Biochemist: What is the starting design, and how does it sit on the target?

Structural biologist: The target is the bacterial regulator of nucleoside diphosphate kinase, and the binder is a helical miniprotein of 94 residues. All structures here are computed, and every gain or loss of binding is a prediction, not a measurement.

Target: MKQPHLVISSLDLDRIEQLLGNHPQHLALQEELDRAEMREPADMPPDVVTMNSTVRFKMPSSGNEFCLTLVYPKDVQGDESKISVLAPVGSALLGLKVGDSIAWPGPAGRTIEVEILEVVYQPERAGELHR

Starting binder: SESFEKLINYLEKEFEEVKEAAEEYLEEAEEEGIPDLRKAYLLYFRMQNKYVLHEQVLDDFDDDEEELISELKELKDKGEYYIEKLEELLEENQ

Predicted starting complex, target first:
């Protein structure tokens, strides 16, 4: 499956790289970060999933839709509406734009397509970079 | 240290909430025969959130914190059990 182009802010890139350490379980995310186009927060496209963005996405095979906020691990705090960037589906969403699809290695290693429907809130777009 | 001990206690409390939700859902799914897969995915994501946080915290521990490391590893193993149960349910019903 063709890999979509990724855009990641310099702020998000710096913060995520500090989280990753040398854990082999995060190699896929590190590889995505290595290939991503970096931009300053002020230059981020408004339809790209960034850290602390609220994203609506679907799994076309089942029709299931989700609206979750992509956060750093410690910010989840039991909130059902949040997904950690280190969790597999969260890693897959980062840096995609509305209309992009990506293959997520779902349960039991089954590849599941995930499609970005909307970036409902983006800190960069709202000028709210305090996180 | 005391700060690490407080963190582990907090993580255990937070995990218990997700564990109880997962157990309730799995019990209901066994009884009903056609489980709500959207709810299953949401619980799967929540449990994965805890699992990856536990991994991240383990990286911060000093080798001198053997007991706290062991407690956190046990918590991570418990999370893995529920992740596997939810994976089985999702696989069987896809």
């Amino acid at each position: 499956m063709k890999q979509p182009h990724l855009v990641i802010s310099s702020l998000d890139l710096d913060r995520i790289e500090q989280l990753l350490g040398n854990h082999p379980q995060h190699l896929a995310l590190q590889e995505e970060l290595d290939r991503a186009e970096m931009r300053e927060p002020a230059d981020m496209p408004p339809d790209v999933v960034t850290m602390n963005s609220t994203v609506r996405f679907k799994m076309p095979s089942s029709g299931n839709e989700f609206c979750l906020t992509l956060v750093y691990p410690k910010d989840v705090q039991g909130d059902e509406s949040k997904i950690s960037v280190l969790a597999p589906v969260g890693s897959a969403l980062l840096g995609l734009k509305v209309g992009d699809s990506i293959a997520w290695p779902g349960p039991a290693g089954r590849t599941i397509e995930v499609e970005i429907l909307e970036v409902v809130y983006q800190p960069e777009r709202a000028g709210e970079l305090h996180r | 240290s005391e700060s690490f001990e407080k963190l582990i206690n907090y993580l255990e409390k937070e995990f218990e909430e997700v564990k109880e939700a997962a157990e309730e859902y799995l019990e209901e799914a066994e009884e009903e025969g056609i489980p709500d897969l959207r709810k299953a995915y949401l619980l799967y994501f929540r449990m994965q959130n805890k699992y990856v946080l536990h991994e991240q915290v383990l990286d911060d521990f000093d080798d001198d914190e053997e007991e706290l490391i062991s407690e956190l590893k046990e918590l991570k193993d418990k999370g893995e059990y529920y992740i596997e149960k939810l994976e089985e349910l999702l696989e069987e019903n896809q």

The binder lays helix 2 across the target's strands and neighbouring loops, from target Phe66 at one end to His23 at the other. Helices 1 and 3 touch the edges. Each candidate is compared with the parent sequence, the best design up to that point.

Biochemist: What happens with Gln56Glu/Glu91Phe, in helices 2 and 3?

Structural biologist: A large loss is predicted. Gln56 only grazes target Leu19 and Pro73, whereas glutamate lies against Pro73 and Leu86, perhaps an awkward setting for a charge. Phe91 touches target Arg110 but gives up the salt bridge to it. Either mutation could be responsible.

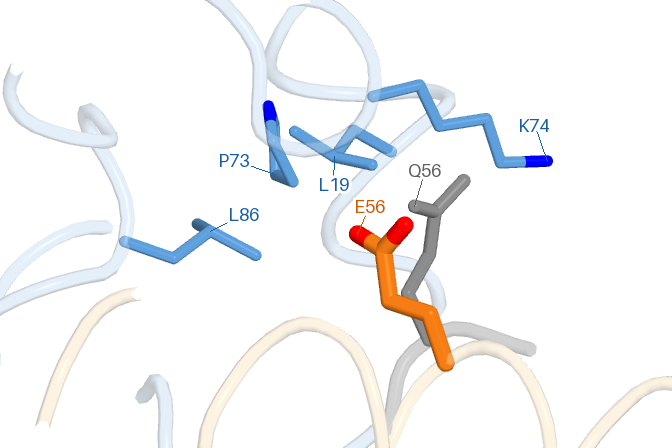
Gln56Glu near target Leu19, Pro73 and Leu86, with the old side chain gray, the new one orange and target residues blue. The close-ups each come from a single predicted structure, whose polar contacts are dashed; only those that persist from model to model count as bonds in the text.

Biochemist: And Arg38Tyr/Leu53Tyr, both in helix 2?

Structural biologist: Predicted binding is essentially unchanged. Tyr38 keeps arginine's contact with target Phe66 but drops its hydrogen bond to the Glu65 backbone. Tyr53 extends leucine's contact with target Pro73 to Lys74. The effects may cancel, and the parent stays.

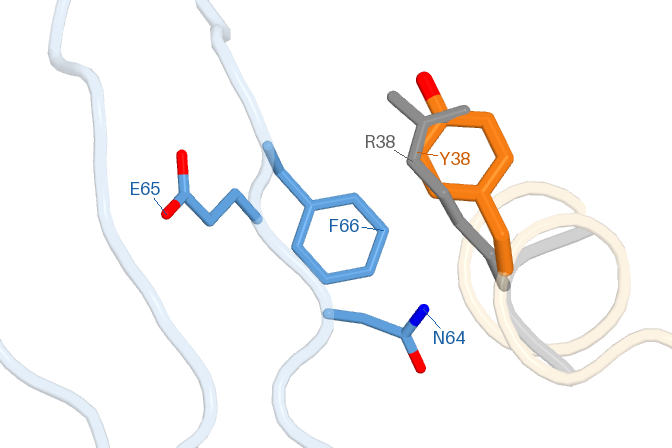
Arg38Tyr beside target Asn64, Glu65 and Phe66.

Biochemist: What about Arg38Phe/Asn49Ile, along the same helix?

Structural biologist: That gives a large predicted loss, with no reliable placement of the binder. In the parent, Asn49 nestles against target Val76 and Ile83 and hydrogen-bonds to the backbone of Lys82 and Ser84. Isoleucine's side chain cannot make those bonds, a plausible cause, although Arg38 is also replaced.

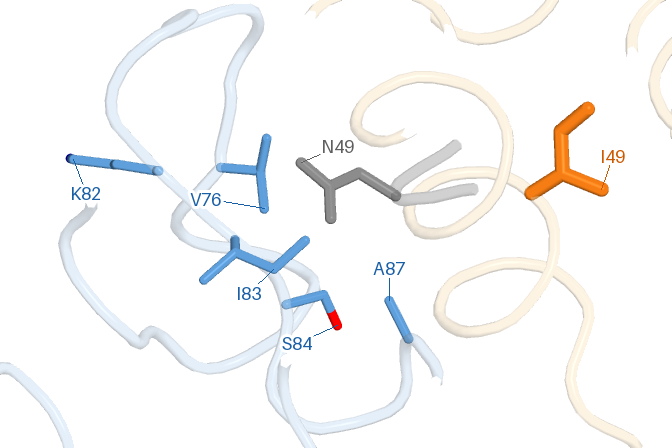
Asn49Ile laid onto the parent's pose, near target Val76, Lys82, Ile83 and Ser84.

Biochemist: How does Arg38Asn/Asp59Ala fare, at opposite ends of helix 2?

Structural biologist: The prediction shows no real change, so neither is kept. The shorter Asn38 merely brushes target residues 64 to 66, while Ala59 meets target His23 as aspartate does. Neither original charge appears indispensable.

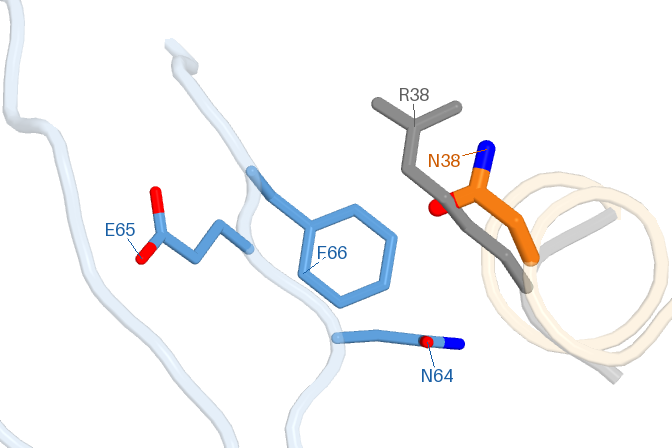
Arg38Asn next to target Asn64, Glu65 and Phe66.

Biochemist: And Leu37Asp/Leu53Asn, also in helix 2?

Structural biologist: The predicted loss is large. Asp37 hydrogen-bonds to target Asn64, which leucine hardly reaches, but Asn53 no longer rests on target Pro73. Since leucine and tyrosine both cover that proline, position 53 may need a sizeable nonpolar surface.

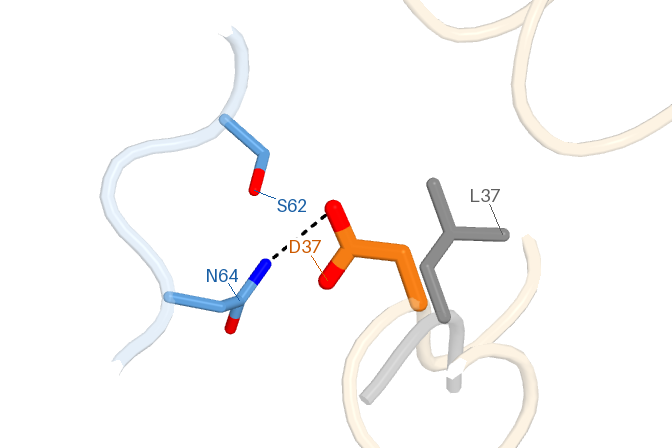
Leu37Asp near target Ser62 and Asn64.

Biochemist: What does Leu42Tyr/Phe45Gly do on that helix?

Structural biologist: It brings a large predicted loss and leaves the binding position uncertain. In the parent, Leu42 leans on target Phe66, and Phe45 fits among Met59, Phe66, Leu68, Ile83 and Val89. Glycine would vacate that hydrophobic patch and could weaken the helix. The bulkier Tyr42 may contribute too.

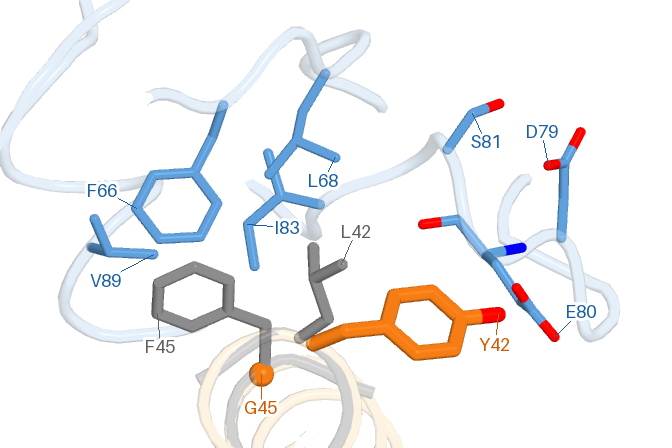
Leu42Tyr/Phe45Gly laid onto the parent's pose, near target Phe66, Leu68, Ile83 and Val89.

Biochemist: What about Glu14Arg/Asp59Ile, in helices 1 and 2?

Structural biologist: This is a predicted gain, and it becomes the parent. Arg14 trades glutamate's hydrogen bond to the target Gly78 backbone for a glancing contact with Gln77. Ile59 covers target Gln25 as well as His23, and binder Gln56 gains hydrogen bonds to target His26 and the Leu19 backbone. A larger nonpolar side chain may seat this end better, though the two mutations are not separated.

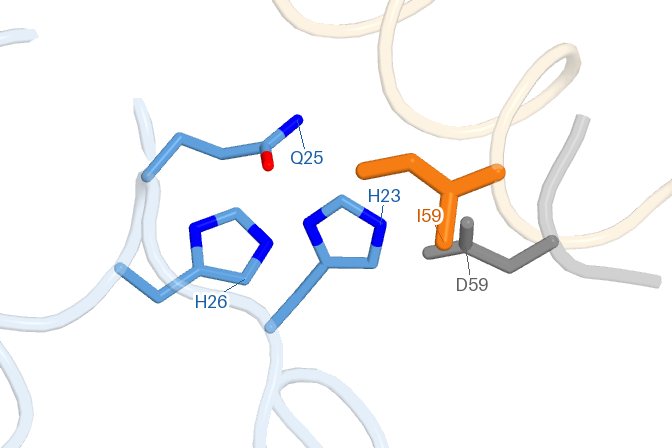
Asp59Ile beside target His23, Gln25 and His26.

Biochemist: And Lys39Thr/Tyr41Glu, in helix 2?

Structural biologist: Binding holds about level in the prediction, and the parent stays. Position 39 has no lasting target contact either way. Glu41 retains tyrosine's contacts with target Met59 and Phe66 and adds a salt bridge to Arg110, which may compensate for the missing ring.

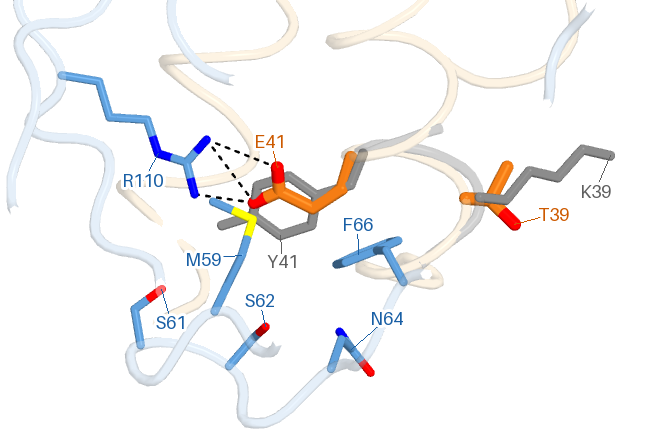
Lys39Thr/Tyr41Glu, with target Met59, Phe66 and Arg110.

Biochemist: How about Leu11Ala/Glu55Asp, in helices 1 and 2?

Structural biologist: A large loss is expected, which the direct contacts do not explain. Position 11 stays off the target, and either acid at 55 touches target Gln25. Elsewhere, binder Phe45, Leu53 and Gln56 each lose a contact while others form, so the smaller side chains may disturb how the helices sit.

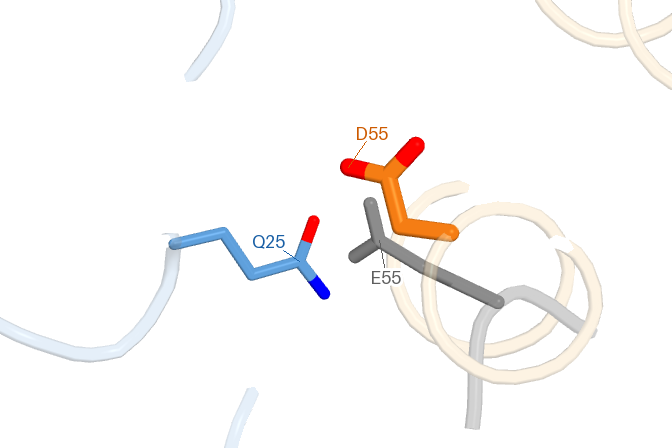
Glu55Asp next to target Gln25.

Biochemist: What comes of Leu42Met/Leu53Tyr, both in helix 2?

Structural biologist: The pair gives a predicted gain and is carried forward. The longer, flexible Met42 keeps target Phe66 and also reaches Leu68, while Tyr53 adds Lys74 to Pro73. Binder Arg14 now meets target Gly78, and binder Lys50 hydrogen-bonds to the Gln77 backbone. Broader packing probably helps, but neither mutation can be credited alone.

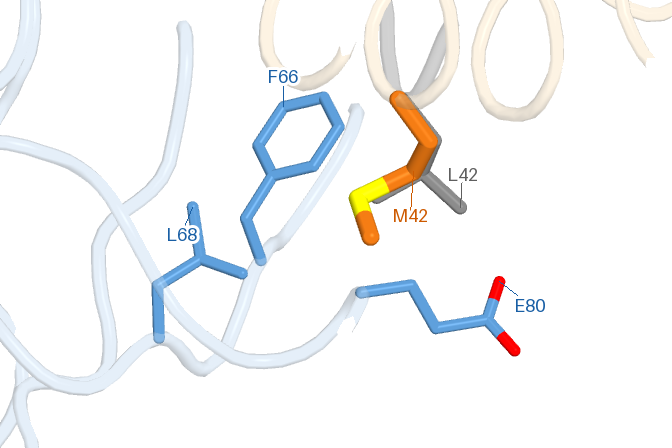
Leu42Met near target Phe66, Leu68 and Glu80.

Biochemist: And Arg38Tyr/Glu84Asp, in helices 2 and 3?

Structural biologist: Here a loss is predicted. Tyr38 stays on target Phe66 without the backbone bond to Glu65, and position 84 makes no steady target contact before or after. Binder Arg14 and Lys50 also let go of the target loop around Gln77. Tyr38 is tolerated in an earlier candidate, so its partner mutation or the changed parent may matter.

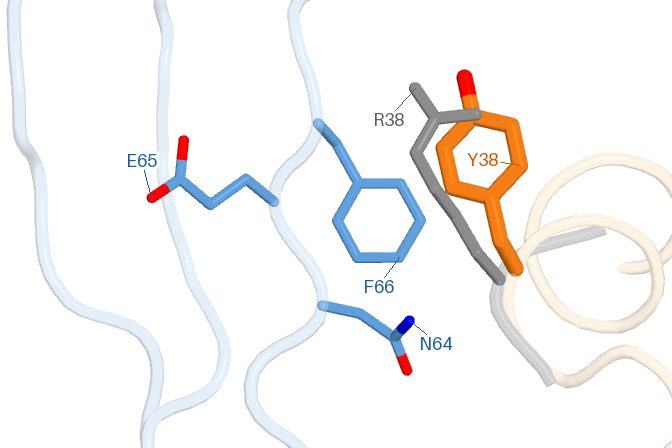
Arg38Tyr with target Asn64, Glu65 and Phe66.

Biochemist: What if the pair is Glu28Lys/Arg38Tyr, in helices 1 and 2?

Structural biologist: Then the predicted loss is large. The binder shifts, and the same Glu65 bond and loop contacts disappear. Position 28 is off the interface with either charge, so any effect of the reversal is probably indirect.

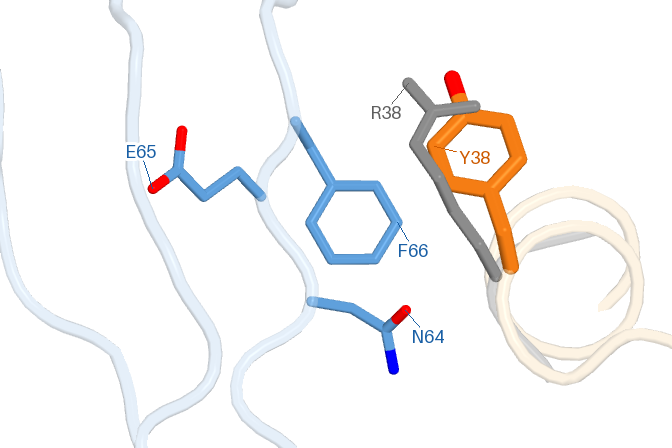
Arg38Tyr alongside target Asn64, Glu65 and Phe66.

Biochemist: What about Phe45Tyr/Arg46Tyr, neighbours in helix 2?

Structural biologist: They produce a large predicted loss, without a dependable model of the complex. The parent's Phe45 is surrounded by target Phe66, Leu68, Ile83, Val89 and Trp104, where a hydroxyl could be hard to accommodate. Tyrosine at 46 also cannot reproduce arginine's salt bridge to target Glu80. Either could be costly.

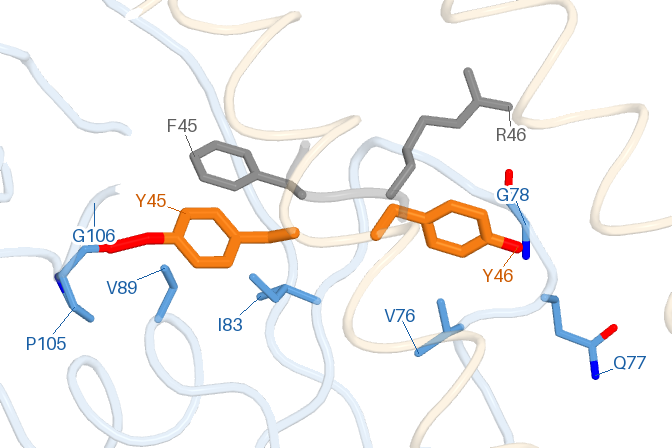
Phe45Tyr/Arg46Tyr laid onto the parent's pose, near target Val76, Gly78, Ile83 and Val89.

Biochemist: And Ile59Val/Leu90Ile, in helices 2 and 3?

Structural biologist: Conservative as they are, the result is a large predicted loss. Val59 keeps target His23 but falls short of Gln25, and Ile90 loses leucine's contact with target Pro107. Binder Lys50 and Tyr53 each lose a contact too. Reach and branching may matter at these edges.

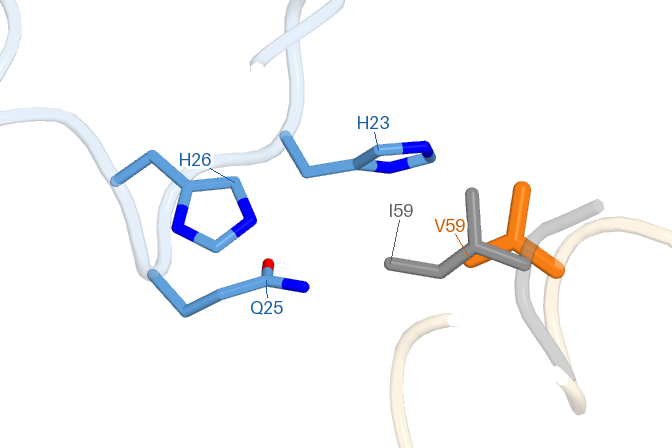
Ile59Val near target His23, Gln25 and His26.

Biochemist: How does Arg38Lys/Tyr41Pro do, in helix 2?

Structural biologist: The prediction is a large loss, with no trustworthy binding arrangement. The parent's Arg38 bonds to the target Glu65 backbone, and Tyr41 touches Met59, Phe66 and Pro107. Since glutamate is tolerated at 41, proline's disruption of the helix is a likelier cause than losing the aromatic ring. Lys38 may share the blame.

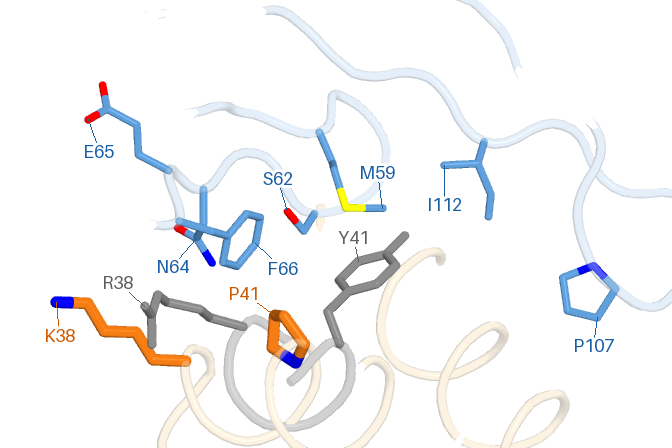
Arg38Lys/Tyr41Pro laid onto the parent's pose, near target Met59, Glu65, Phe66 and Pro107.

Biochemist: And Tyr41Glu/Glu71Lys, in helices 2 and 3?

Structural biologist: No appreciable change is predicted, so the parent stays. Glu41 keeps target Met59 and Phe66, gives up Pro107, and hydrogen-bonds to Ser62 and Asn64, apparently an even trade. Neither residue at 71 engages the target.

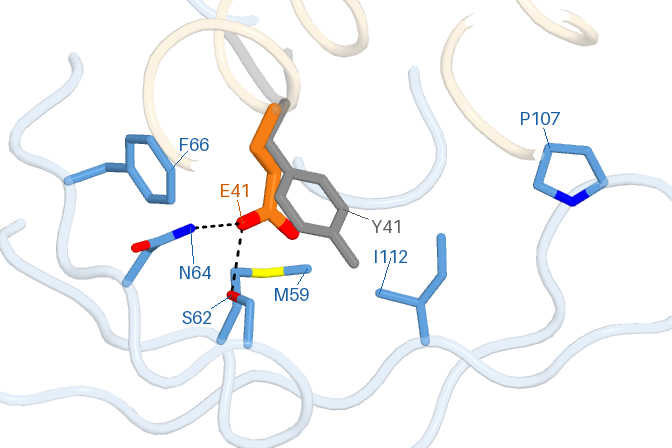
Tyr41Glu among target Met59, Ser62, Asn64, Phe66 and Pro107.

Biochemist: Which design comes out best overall?

Structural biologist: The one carrying Glu14Arg/Leu42Met/Leu53Tyr/Asp59Ile, which shows a predicted gain over the start and a confidently modelled interface.

Final binder: SESFEKLINYLEKRFEEVKEAAEEYLEEAEEEGIPDLRKAYMLYFRMQNKYVYHEQVLIDFDDDEEELISELKELKDKGEYYIEKLEELLEENQ

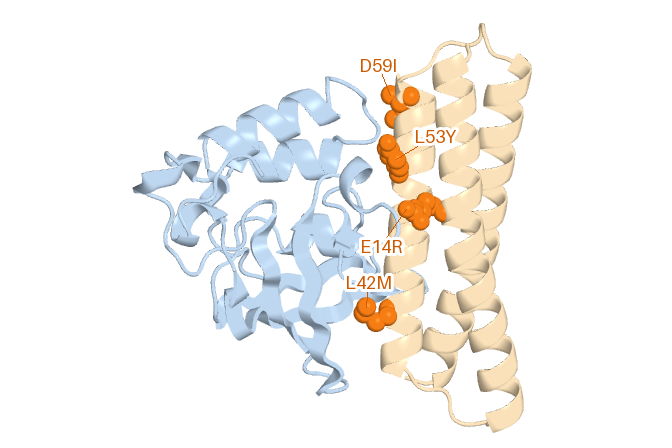
The final complex, with the target pale blue, the binder pale orange and the side chains that differ from the start as orange spheres.

Biochemist: So what does this target want from a binder?

Structural biologist: With the caveat that every mutation comes paired, the predictions favor an intact helix 2 with a nonpolar centre: binder Phe45 in the patch around target Leu68 and Val89, and Met42 spanning Phe66 and Leu68. Beside these they favor polar anchors, with Asn49 bonding to the target Lys82 and Ser84 backbone and Arg46 pairing with Glu80.

Further along, they favor binder Tyr53 over target Pro73 and Lys74, a neutral Gln56 by Leu19 and His26, and Ile59 against His23 and Gln25. At the edges, binder Arg14 and Lys50 meet the target's Gln77 loop, and Leu90 meets Pro107. Position 41 accepts tyrosine or glutamate, while arginine is the safest choice at 38 in the improved design.

They disfavor glycine or proline within helix 2, a hydroxyl at 45, a small polar residue at 53, and removing the hydrogen-bonding groups at 49. Even conservative swaps, or mutations away from the target, appear in candidates with large predicted losses.